The binder covers a mostly small, greasy patch on its target, an acyl-CoA thioesterase from Rhodobacterales. The patch runs from a loop into the helix that follows it, with one neighbouring strand at its edge. Every structure and every outcome here is computed: what is given is a predicted shift in binding, and none of it has been measured.

Target sequence: MPVPLPRFDTLSPGALAIAKVPGDWPFGIADAVRFNELDVLNHANNAAYVSWLENVRIAYFMDYGITDYVSEDRPTIVMRNLEIDFREPLHLAERYVVTARSVEYGRSSWRMENAIFRDGAVAATATCILVTTTPDGRAAAPLRPGIIEAITTRDGARPRG

Starting binder: SARLRELALRQLVKMLRDLKVLLTPEQRRKLQEFLETFERKAREEMKSGEEMGRTASDFLATLGIWVEITFVEKGDKVIQKVKILPEGVPPSQ

Here is the predicted structure of the unmutated complex.
């Protein structure tokens, strides 16, 4: 029995536009701040933002066909770094949208940009480097053609120059 | 072609289902009712992405969502375009 995968409220570009999310993002998810994500100031703690960014990556990979997380021949993907710019706090039960866009790629890695919006206003931005590896995780492996096709076709990602 | 029309329909249904999280319970109920017959009617009665886009745009207007949905064919792919309209402005014919 495979472990059940999480389900996300995904948003295509048309739905993002209707949600008034600026910036022509190709993909996003919608959610709300949960009680256990609050800090002592009743703001969503910084670790919650990292979790939301992970959630959008998981949803993105499944929606783009990069991985289904269950197939035996699935790629192994690790995050090499993550940079977050925290701009506005979120509070209990506030709705937010987290977006994702792949912007450039190299032989075994690619860069993703993210933003977190509340009511169309940016609450945080982020960028990260994602790397495909051998199955044992010990070495970088070339990006699969399917990954390159998905991120170039849907997101307009360009080769690193 | 029939294949490109089917691709447009699938993109449109996906976008409409995505909207549920943005809607009130009453709007969700209306959307669910619309979707129950929309795919069948689109396949049986609508000849093009233009007709499907117009039908969906007209429905969304009843929810207070003012958009124009169109499709552009590019080779063997179809691209959905969503134009946000000023409040109260009906989609173009």
């Amino acid at each position: 029995m495979p472990v059940p995968l999480p389900r996300f409220d995904t948003l295509s570009p048309g739905a993002l536009a209707i949600a008034k999310v600026p910036g022509d993002w190709p993909f996003g998810i919608a959610d709300a701040v949960r009680f256990n994500e609050l800090d002592v100031l009743n703001h969503a703690n910084n670790a919650a933002y990292v979790s939301w960014l992970e959630n959008v990556r998981i949803a993105y990979f499944m929606d783009y066909g990069i991985t289904d997380y269950v197939s035996e021949d699935r790629p192994t993907i690790v995050m090499r770094n993550l940079e977050i710019d925290f701009r506005e706090p979120l509070h209990l039960a506030e709705r937010y949208v987290v977006t994702a866009r792949s912007v450039e790629y190299g032989r075994s890695s690619w860069r993703m940009e993210n933003a977190i919006f509340r009511d169309g206003a940016v609450a945080a931005t982020a960028t990260c480097i994602l790397v495909t590896t051998t199955p044992d995780g010990r070495a970088a492996a070339p990006l699969r053609p399917g990954i390159i096709e998905a991120i170039t076709t849907r997101d307009g990602a360009r080769p690193r120059g | 072609s029939a294949r490109l029309r089917e691709l447009a329909l699938r993109q449109l249904v996906k976008m409409l289902r995505d909207l549920k999280v943005l809607l009130t319970p009453e709007q969700r109920r209306k959307l669910q009712e619309f979707l129950e017959t929309f795919e069948r009617k689109a396949r049986e009665e609508m000849k093009s992405g233009e007709e499907m886009g117009r039908t969906a745009s007209d429905f969304l207007a009843t929810l207070g969502i003012w958009v124009e949905i169109t499709f552009v064919e590019k080779g063997d792919k179809v691209i959905q375009k969503v134009k946000i309209l000023p409040e109260g402005v009906p989609p173009s014919q």

On the target, the loop is D9 to S12, the helix residues include G14, A15, A17, I18 and A19, and the strand residue is A30. The binder, a 93-residue minibinder, meets them with its first helix, a loop and two strands. In its helix, K14 hydrogen-bonds to T10, M15 packs on G14, D18 reaches L11 and S12, L19 lies on A15 and I18, V21 touches D9 and A30, and L22 meets A19. Beyond the helix, I65 and V67 rest on I18, V82 on G14, and I84 on A17 and I18. This is the first working design, and each candidate below is compared with the working design of its moment.

### D18Y + I84Y

What would you expect if D18Y + I84Y were applied to the binder and then tested against the target? In the binder's first helix, D18 packs on target L11 and hydrogen-bonds to S12, both to the residue and to its backbone. I84, in the second strand, packs on A17 and I18.

Result: Expect much weaker binding, by prediction. The working design stays as it is. The model finds no arrangement it trusts, so there are no new contacts to read. One likely factor is that tyrosine at 18 gives up the negative charge of the aspartate that bonded to S12, but the pair can't be separated here.

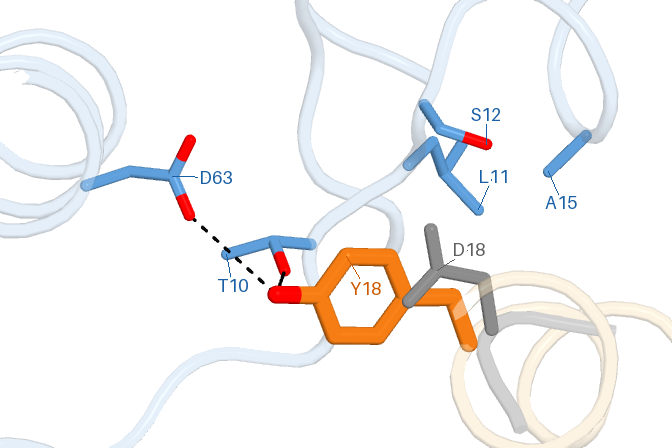
Close-up of D18Y, with the old side chain in gray, the new one in orange and target residues, including T10, L11 and S12, in blue. Dashes in these pictures mark polar contacts in a single prediction; the text counts only contacts that most of the models share.

### M15Y

Does the M15Y variant bind the target less well than the working design? M15 sits in the binder's first helix and packs on target G14.

Result: Yes, far less well, according to the model. The substitution is dropped. No reliable placement emerges for the tyrosine. A rigid aromatic ring in place of a flexible chain may suit this spot poorly, though the contacts can't confirm it.

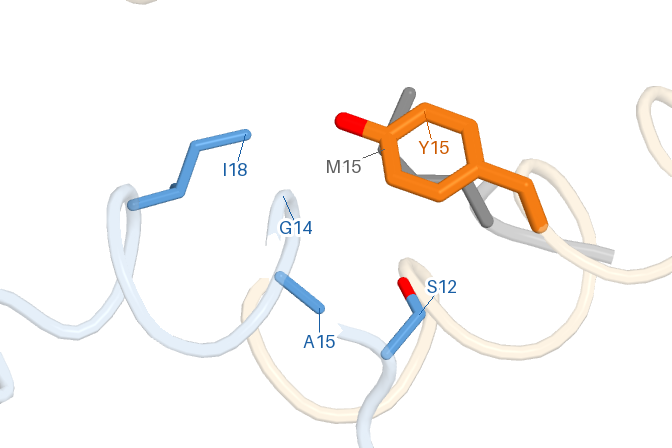
Close-up of M15Y, with target residues S12, G14, A15 and I18.

### D18F + V21Y

How's binding affected by D18F + V21Y? Both positions are in the binder's first helix. D18 holds L11 and S12, as before, while V21 packs on D9 and A30 of the target.

Result: Negatively, and by a wide margin, in the prediction. The working design is unchanged. Again the modelled pose is too uncertain to interpret. Phenylalanine has no charge and can't hydrogen-bond through its side chain, so the link to S12 would probably go. What V21Y contributes is unknown.

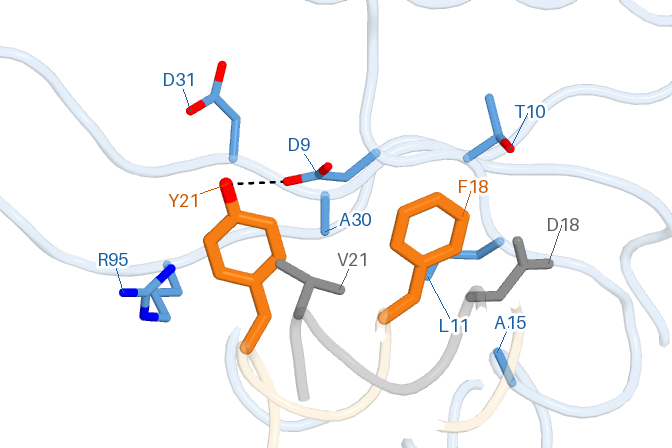
Close-up of V21Y and D18F, with target residues including D9, L11, A30 and R95.

### M15I + D18Y

Does the M15I + D18Y variant still hold onto the target as well as before? M15 packs on G14, and D18 supplies the hydrogen bonds to S12 and the packing on L11.

Result: No, it is predicted to hold on much less well, and neither substitution is kept. The model offers no dependable pose. Losing the acid at 18 is a plausible part of the cost, but isoleucine at 15 can't be judged from this pair.

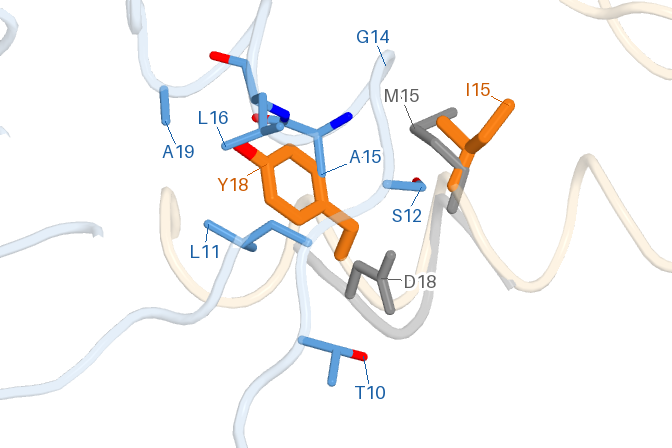
Close-up of D18Y and M15I, the variant laid onto the earlier design's pose, with target residues including L11, S12 and G14.

### I79V + Q80E

What would you expect if I79V + Q80E were applied to the binder and then tested against the target? These neighbours lie in the binder's second strand, and neither has a steady contact with the target.

Result: Expect stronger binding, probably. Both substitutions are carried forward. V79 still has no steady contact, and E80 only grazes G14. Elsewhere, M15 now also packs on A15, and V82 also packs on I18. These gains are small and indirect, so the contacts only partly account for the improvement, and they don't say which substitution matters.

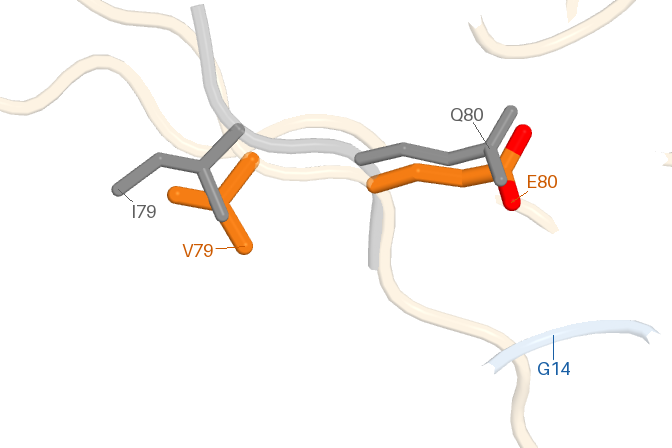
Close-up of Q80E and I79V, with target residue G14.

### I65M + V82T

Does the I65M + V82T variant bind the target less well than the working design? I65, in a binder loop, packs on target I18. V82, in the second strand, packs on G14 and I18.

Result: Yes, less well, the model predicts. The working design stands. M65 keeps its place on I18, while T82 touches G14 and A17 but no longer I18. Threonine is more polar than valine, which may make it a poorer partner for greasy I18, though the two substitutions were made together.

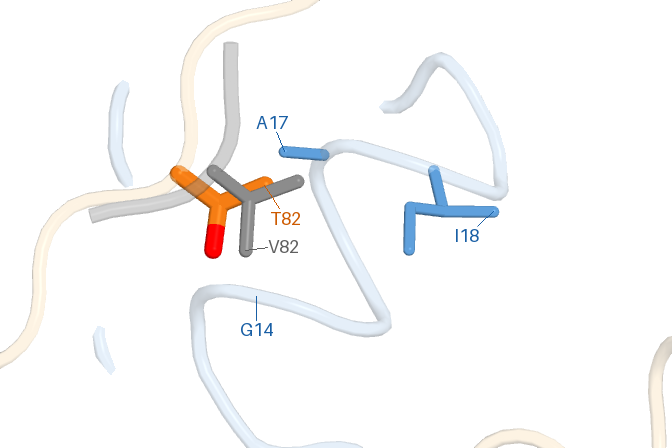
Close-up of V82T, with target residues G14, A17 and I18.

### E80K

How's binding affected by E80K? E80, in the binder's second strand, makes only light contact with target G14.

Result: Negatively, and strongly so, in the prediction. E80 stays. The lysine can't be placed with confidence. The substitution reverses the charge, which is the likeliest cause, but E80's slight contact doesn't explain so large a drop.

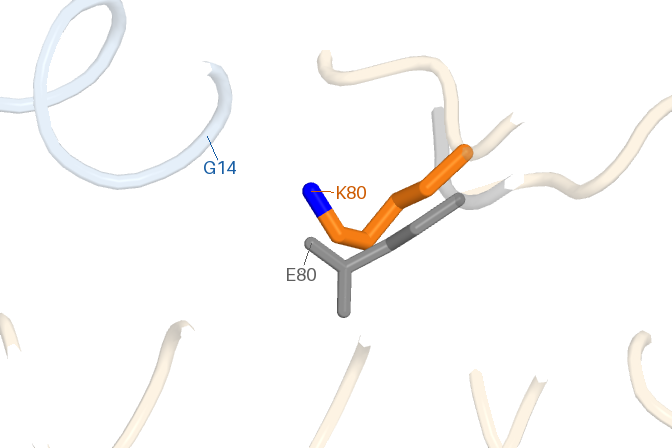
Close-up of E80K, with target residue G14.

### D18E

Does the D18E variant still hold onto the target as well as before? D18 packs on L11 and hydrogen-bonds to S12 and its backbone.

Result: Yes, and even better, by prediction. E18 joins the working design. It keeps every one of those contacts and adds packing on T10 and S12. Glutamate carries the same charge on a longer side chain, which probably lets it cover more of the loop. The binder's I84 loses its contact with I18, evidently at no net cost in the model.

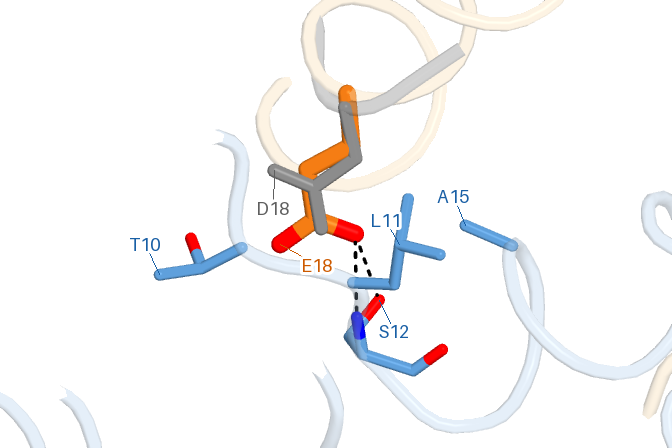
Close-up of D18E, with target residues T10, L11, S12 and A15.

### E18R

What would you expect if E18R were applied to the binder and then tested against the target? E18 now packs on T10, L11 and S12 and holds S12 through hydrogen bonds.

Result: Expect much weaker binding, likely. The glutamate is retained. No trustworthy pose appears for the arginine. Arginine is long too, so length alone doesn't seem to be enough here; the reversed charge is the probable problem.

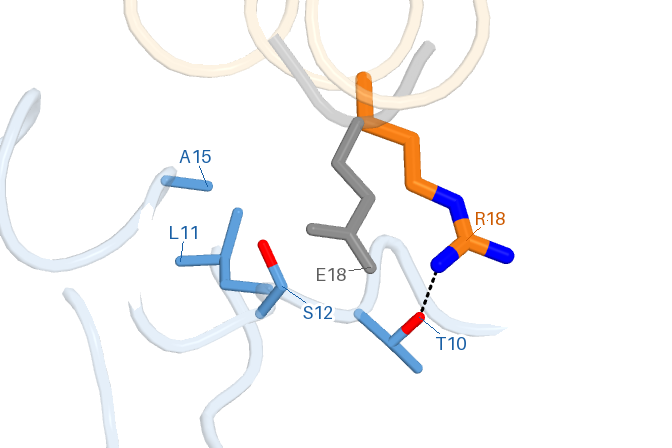
Close-up of E18R, with target residues T10, L11, S12 and A15.

### E18D + V67Q

Does the E18D + V67Q variant bind the target less well than the working design? E18 grips the T10 to S12 loop from the helix, and V67, in the binder's first strand, packs on I18.

Result: Yes, far less well, as modelled. Neither substitution is taken up. The pose is too unsure to show new contacts. Glutamine puts a polar group where a greasy one met I18, which may hurt, but the shorter acid at 18 could be to blame as well.

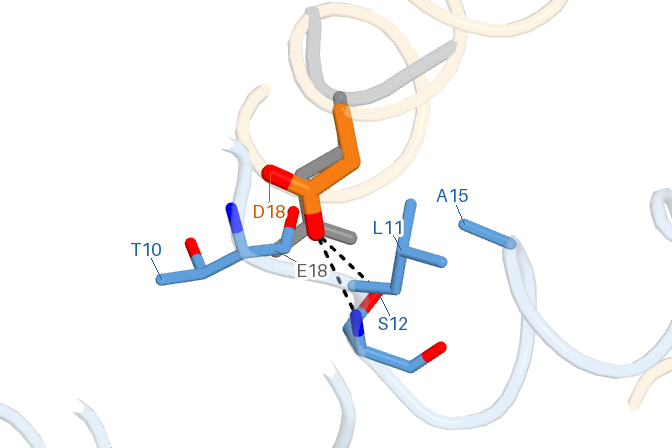
Close-up of E18D, with target residues T10, L11, S12 and A15.

### V21I + K81R

How's binding affected by V21I + K81R? V21, in the helix, packs on D9 and A30. K81, in the second strand, has no steady contact with the target.

Result: Positively, in the prediction, and both substitutions are carried forward. I21 keeps D9 and A30, and R81 still touches nothing steadily. Around them, L22 gains I18, V79 gains P13, and E80 gains a hydrogen bond to S12, while I84 loses A17. Isoleucine is slightly larger and just as greasy, which may help it fill its place, but the credit can't be divided.

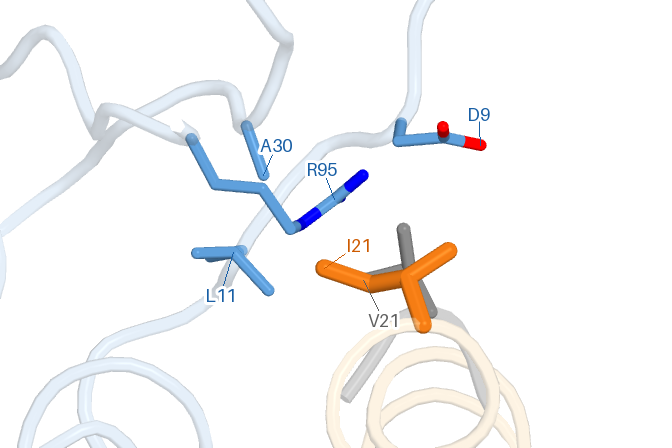
Close-up of V21I, with target residues D9, L11, A30 and R95.

### E18D + V67E

Does the E18D + V67E variant still hold onto the target as well as before? E18 has the same loop contacts as before, and V67 now only brushes I18.

Result: No, it is expected to hold on far less well. The working design is kept. The model doesn't commit to a pose. A charged side chain near greasy I18 is an unlikely match, yet E18D changes at the same time, so the cause stays open.

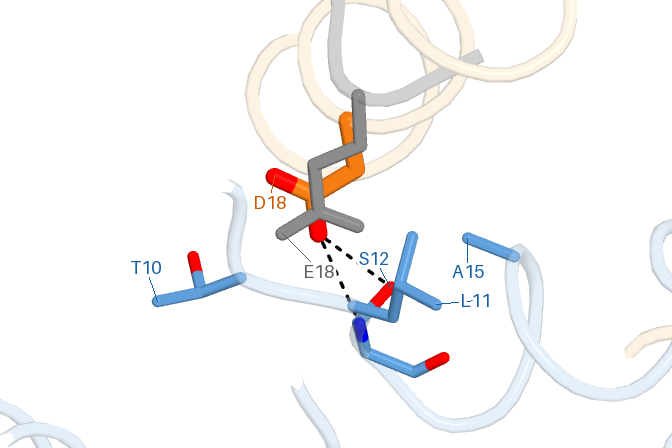
Close-up of E18D, with target residues T10, L11, S12 and A15.

### K14L + E80D

What would you expect if K14L + E80D were applied to the binder and then tested against the target? K14, in the helix, lightly touches S12 and D63. E80 packs on G14 and hydrogen-bonds to S12 and to the backbone of G14.

Result: Expect much weaker binding, probably. Neither substitution is kept. L14 has no steady contact, and D80 only skims G14, without the hydrogen bonds. L22 and I65 lose I18, and V79 loses P13. Aspartate has the right charge but is shorter, so it may fall short, while the part played by K14L is unclear.

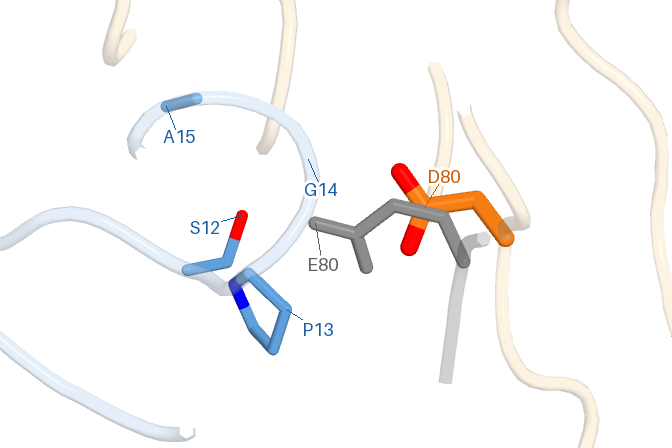
Close-up of E80D, with target residues S12, P13, G14 and A15.

### L22Y

Does the L22Y variant bind the target less well than the working design? L22, in the helix, packs on I18 and A19.

Result: Yes, far less well, by the model's estimate. Leucine stays. Y22 keeps A19 but loses I18. I21 also lets go of A30, V79 of P13, and E80 of its hydrogen bond to S12. New contacts from K77 to T153 and I84 to A17 don't make up for this, and K14 ends up near R154, which has the same charge. Tyrosine is bulkier and more polar than leucine, and probably disturbs the fit.

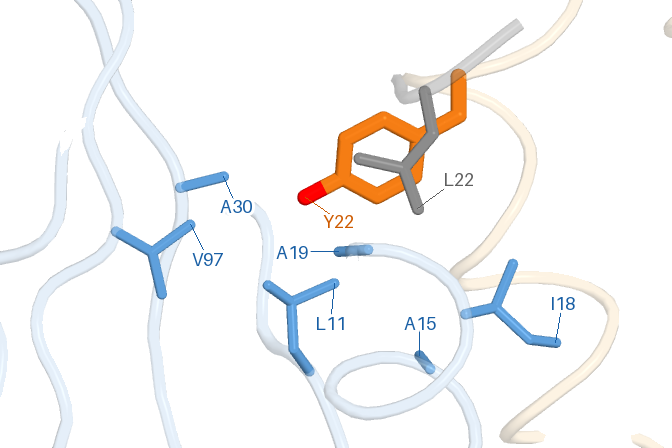
Close-up of L22Y, with target residues including A15, I18, A19 and A30.

### E80H + V82W

How's binding affected by E80H + V82W? E80 bonds to S12 and the backbone of G14, and its neighbour V82 packs on G14, A17 and I18.

Result: Negatively, with a large predicted loss. The working design remains. The new side chains have no pose worth reading. Tryptophan is much larger than valine, and histidine lacks glutamate's negative charge. Either could be responsible.

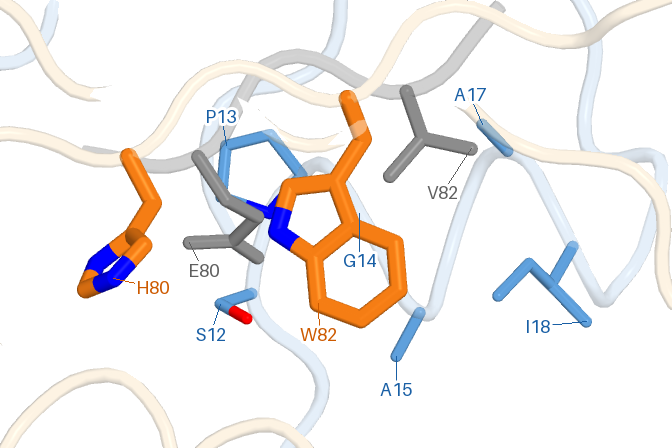
Close-up of V82W and E80H, with target residues including S12, G14, A17 and I18.

### I65V

Does the I65V variant still hold onto the target as well as before? I65, in the binder's loop, packs on I18.

Result: No, it is predicted to hold on much less well, so isoleucine is kept. V65 only just reaches I18. V79 loses P13, and E80 loses its hydrogen bonds to S12 and the G14 backbone, although I84 regains A17 and I18. Valine is smaller, which likely explains the thinner contact, but not the full size of the drop.

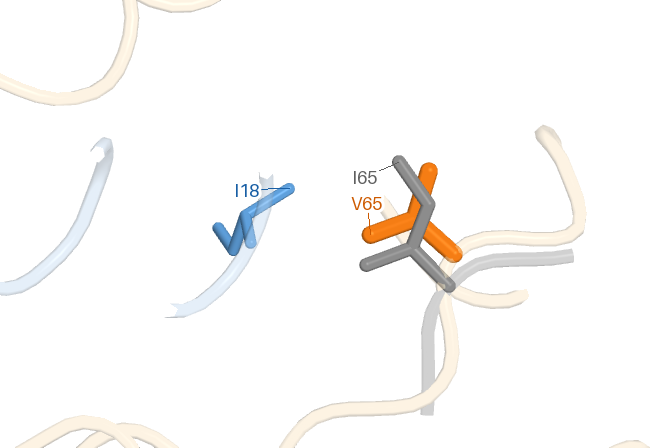
Close-up of I65V, with target residue I18.

### E18D

What would you expect if E18D were applied to the binder and then tested against the target? This time the substitution comes alone. E18 packs on T10, L11 and S12 and hydrogen-bonds to S12 and its backbone.

Result: Expect much weaker binding, likely. E18 stays. D18 keeps L11 and the hydrogen bonds but loses its packing on T10 and S12. Elsewhere, L22 loses I18, V79 loses P13 and E80 loses its bond to S12, while I84 gains A17 and I18. The charge is unchanged, so the shorter side chain is the probable reason.

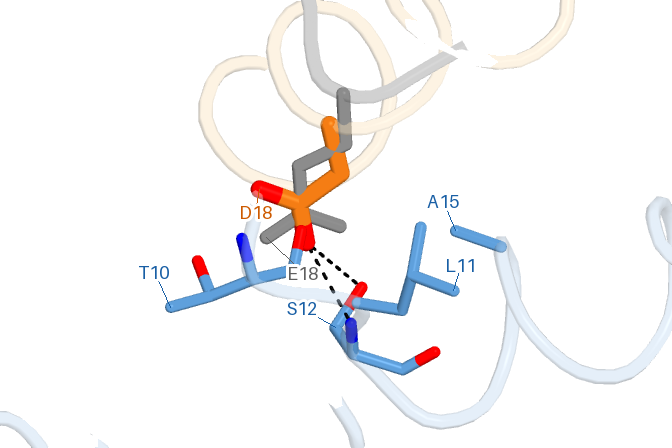
Close-up of E18D, with target residues T10, L11, S12 and A15.

### V79L + E80Q

Does the V79L + E80Q variant bind the target less well than the working design? V79 packs on P13, and E80 holds S12 and G14.

Result: Yes, less well, in the prediction, and neither substitution is adopted. L79 and Q80 both lack steady contacts. L22 loses I18 and V82 loses A17, while I84 gains both of those target residues. Glutamine is about as long as glutamate but uncharged, so the missing charge may matter; V79L may matter too.

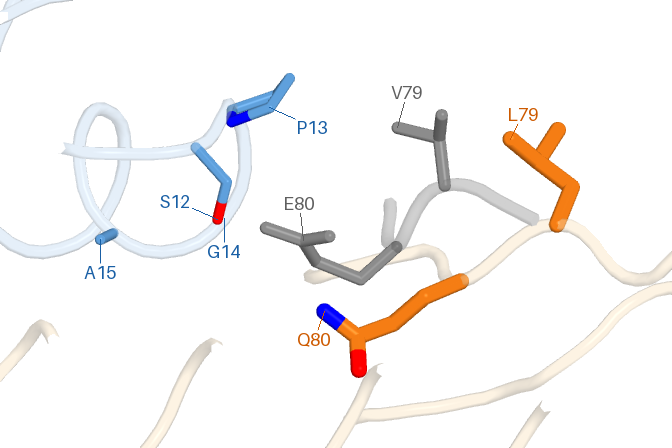
Close-up of E80Q and V79L, with target residues S12, P13, G14 and A15.

### The design that comes out ahead

Which design is best overall? It is the working design that carries I79V + Q80E + D18E + V21I + K81R, and it is predicted to bind far better than the starting binder.

Final binder: SARLRELALRQLVKMLRELKILLTPEQRRKLQEFLETFERKAREEMKSGEEMGRTASDFLATLGIWVEITFVEKGDKVVERVKILPEGVPPSQ

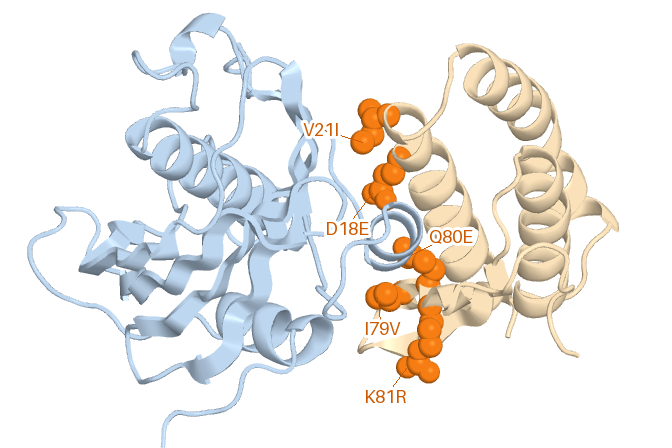
The whole final complex, with the target in pale blue, the binder in pale orange and the side chains that differ from the start as orange spheres.

### What does this target want from a binder?

The predictions favor a greasy helix face with an acid at its edge. Position 18 gives the clearest lesson: glutamate is preferred to aspartate and to arginine, each tested alone, so both negative charge and length seem to count against the T10 to S12 loop. Phenylalanine and tyrosine also fare badly there, though only in pairs.

For the small, greasy helix from G14 to A19, the predictions favor close-fitting aliphatic side chains. Leucine at 22 and isoleucine at 65 each beat the single alternative tried alone, tyrosine and valine. Methionine at 15 is preferred to tyrosine. L19 packs on A15 and I18 throughout but is never varied. Isoleucine at 21, against D9 and A30, arrives in a favorable pair, so its own share is unproven. Valine at 82 looks suitable, but its rivals were tested only in company.

At position 80, glutamate is the best supported choice, reaching S12 and G14 in the final model. Lysine there is clearly disfavored, while aspartate, histidine and glutamine appear only in losing pairs.

What should a designer avoid? On these predictions, reversing the charge at 18 or 80, shortening the acid at 18, and placing tyrosine at 15 or 22. Polar or charged side chains at 67 are doubtful rather than excluded, since both came with E18D, which is costly by itself.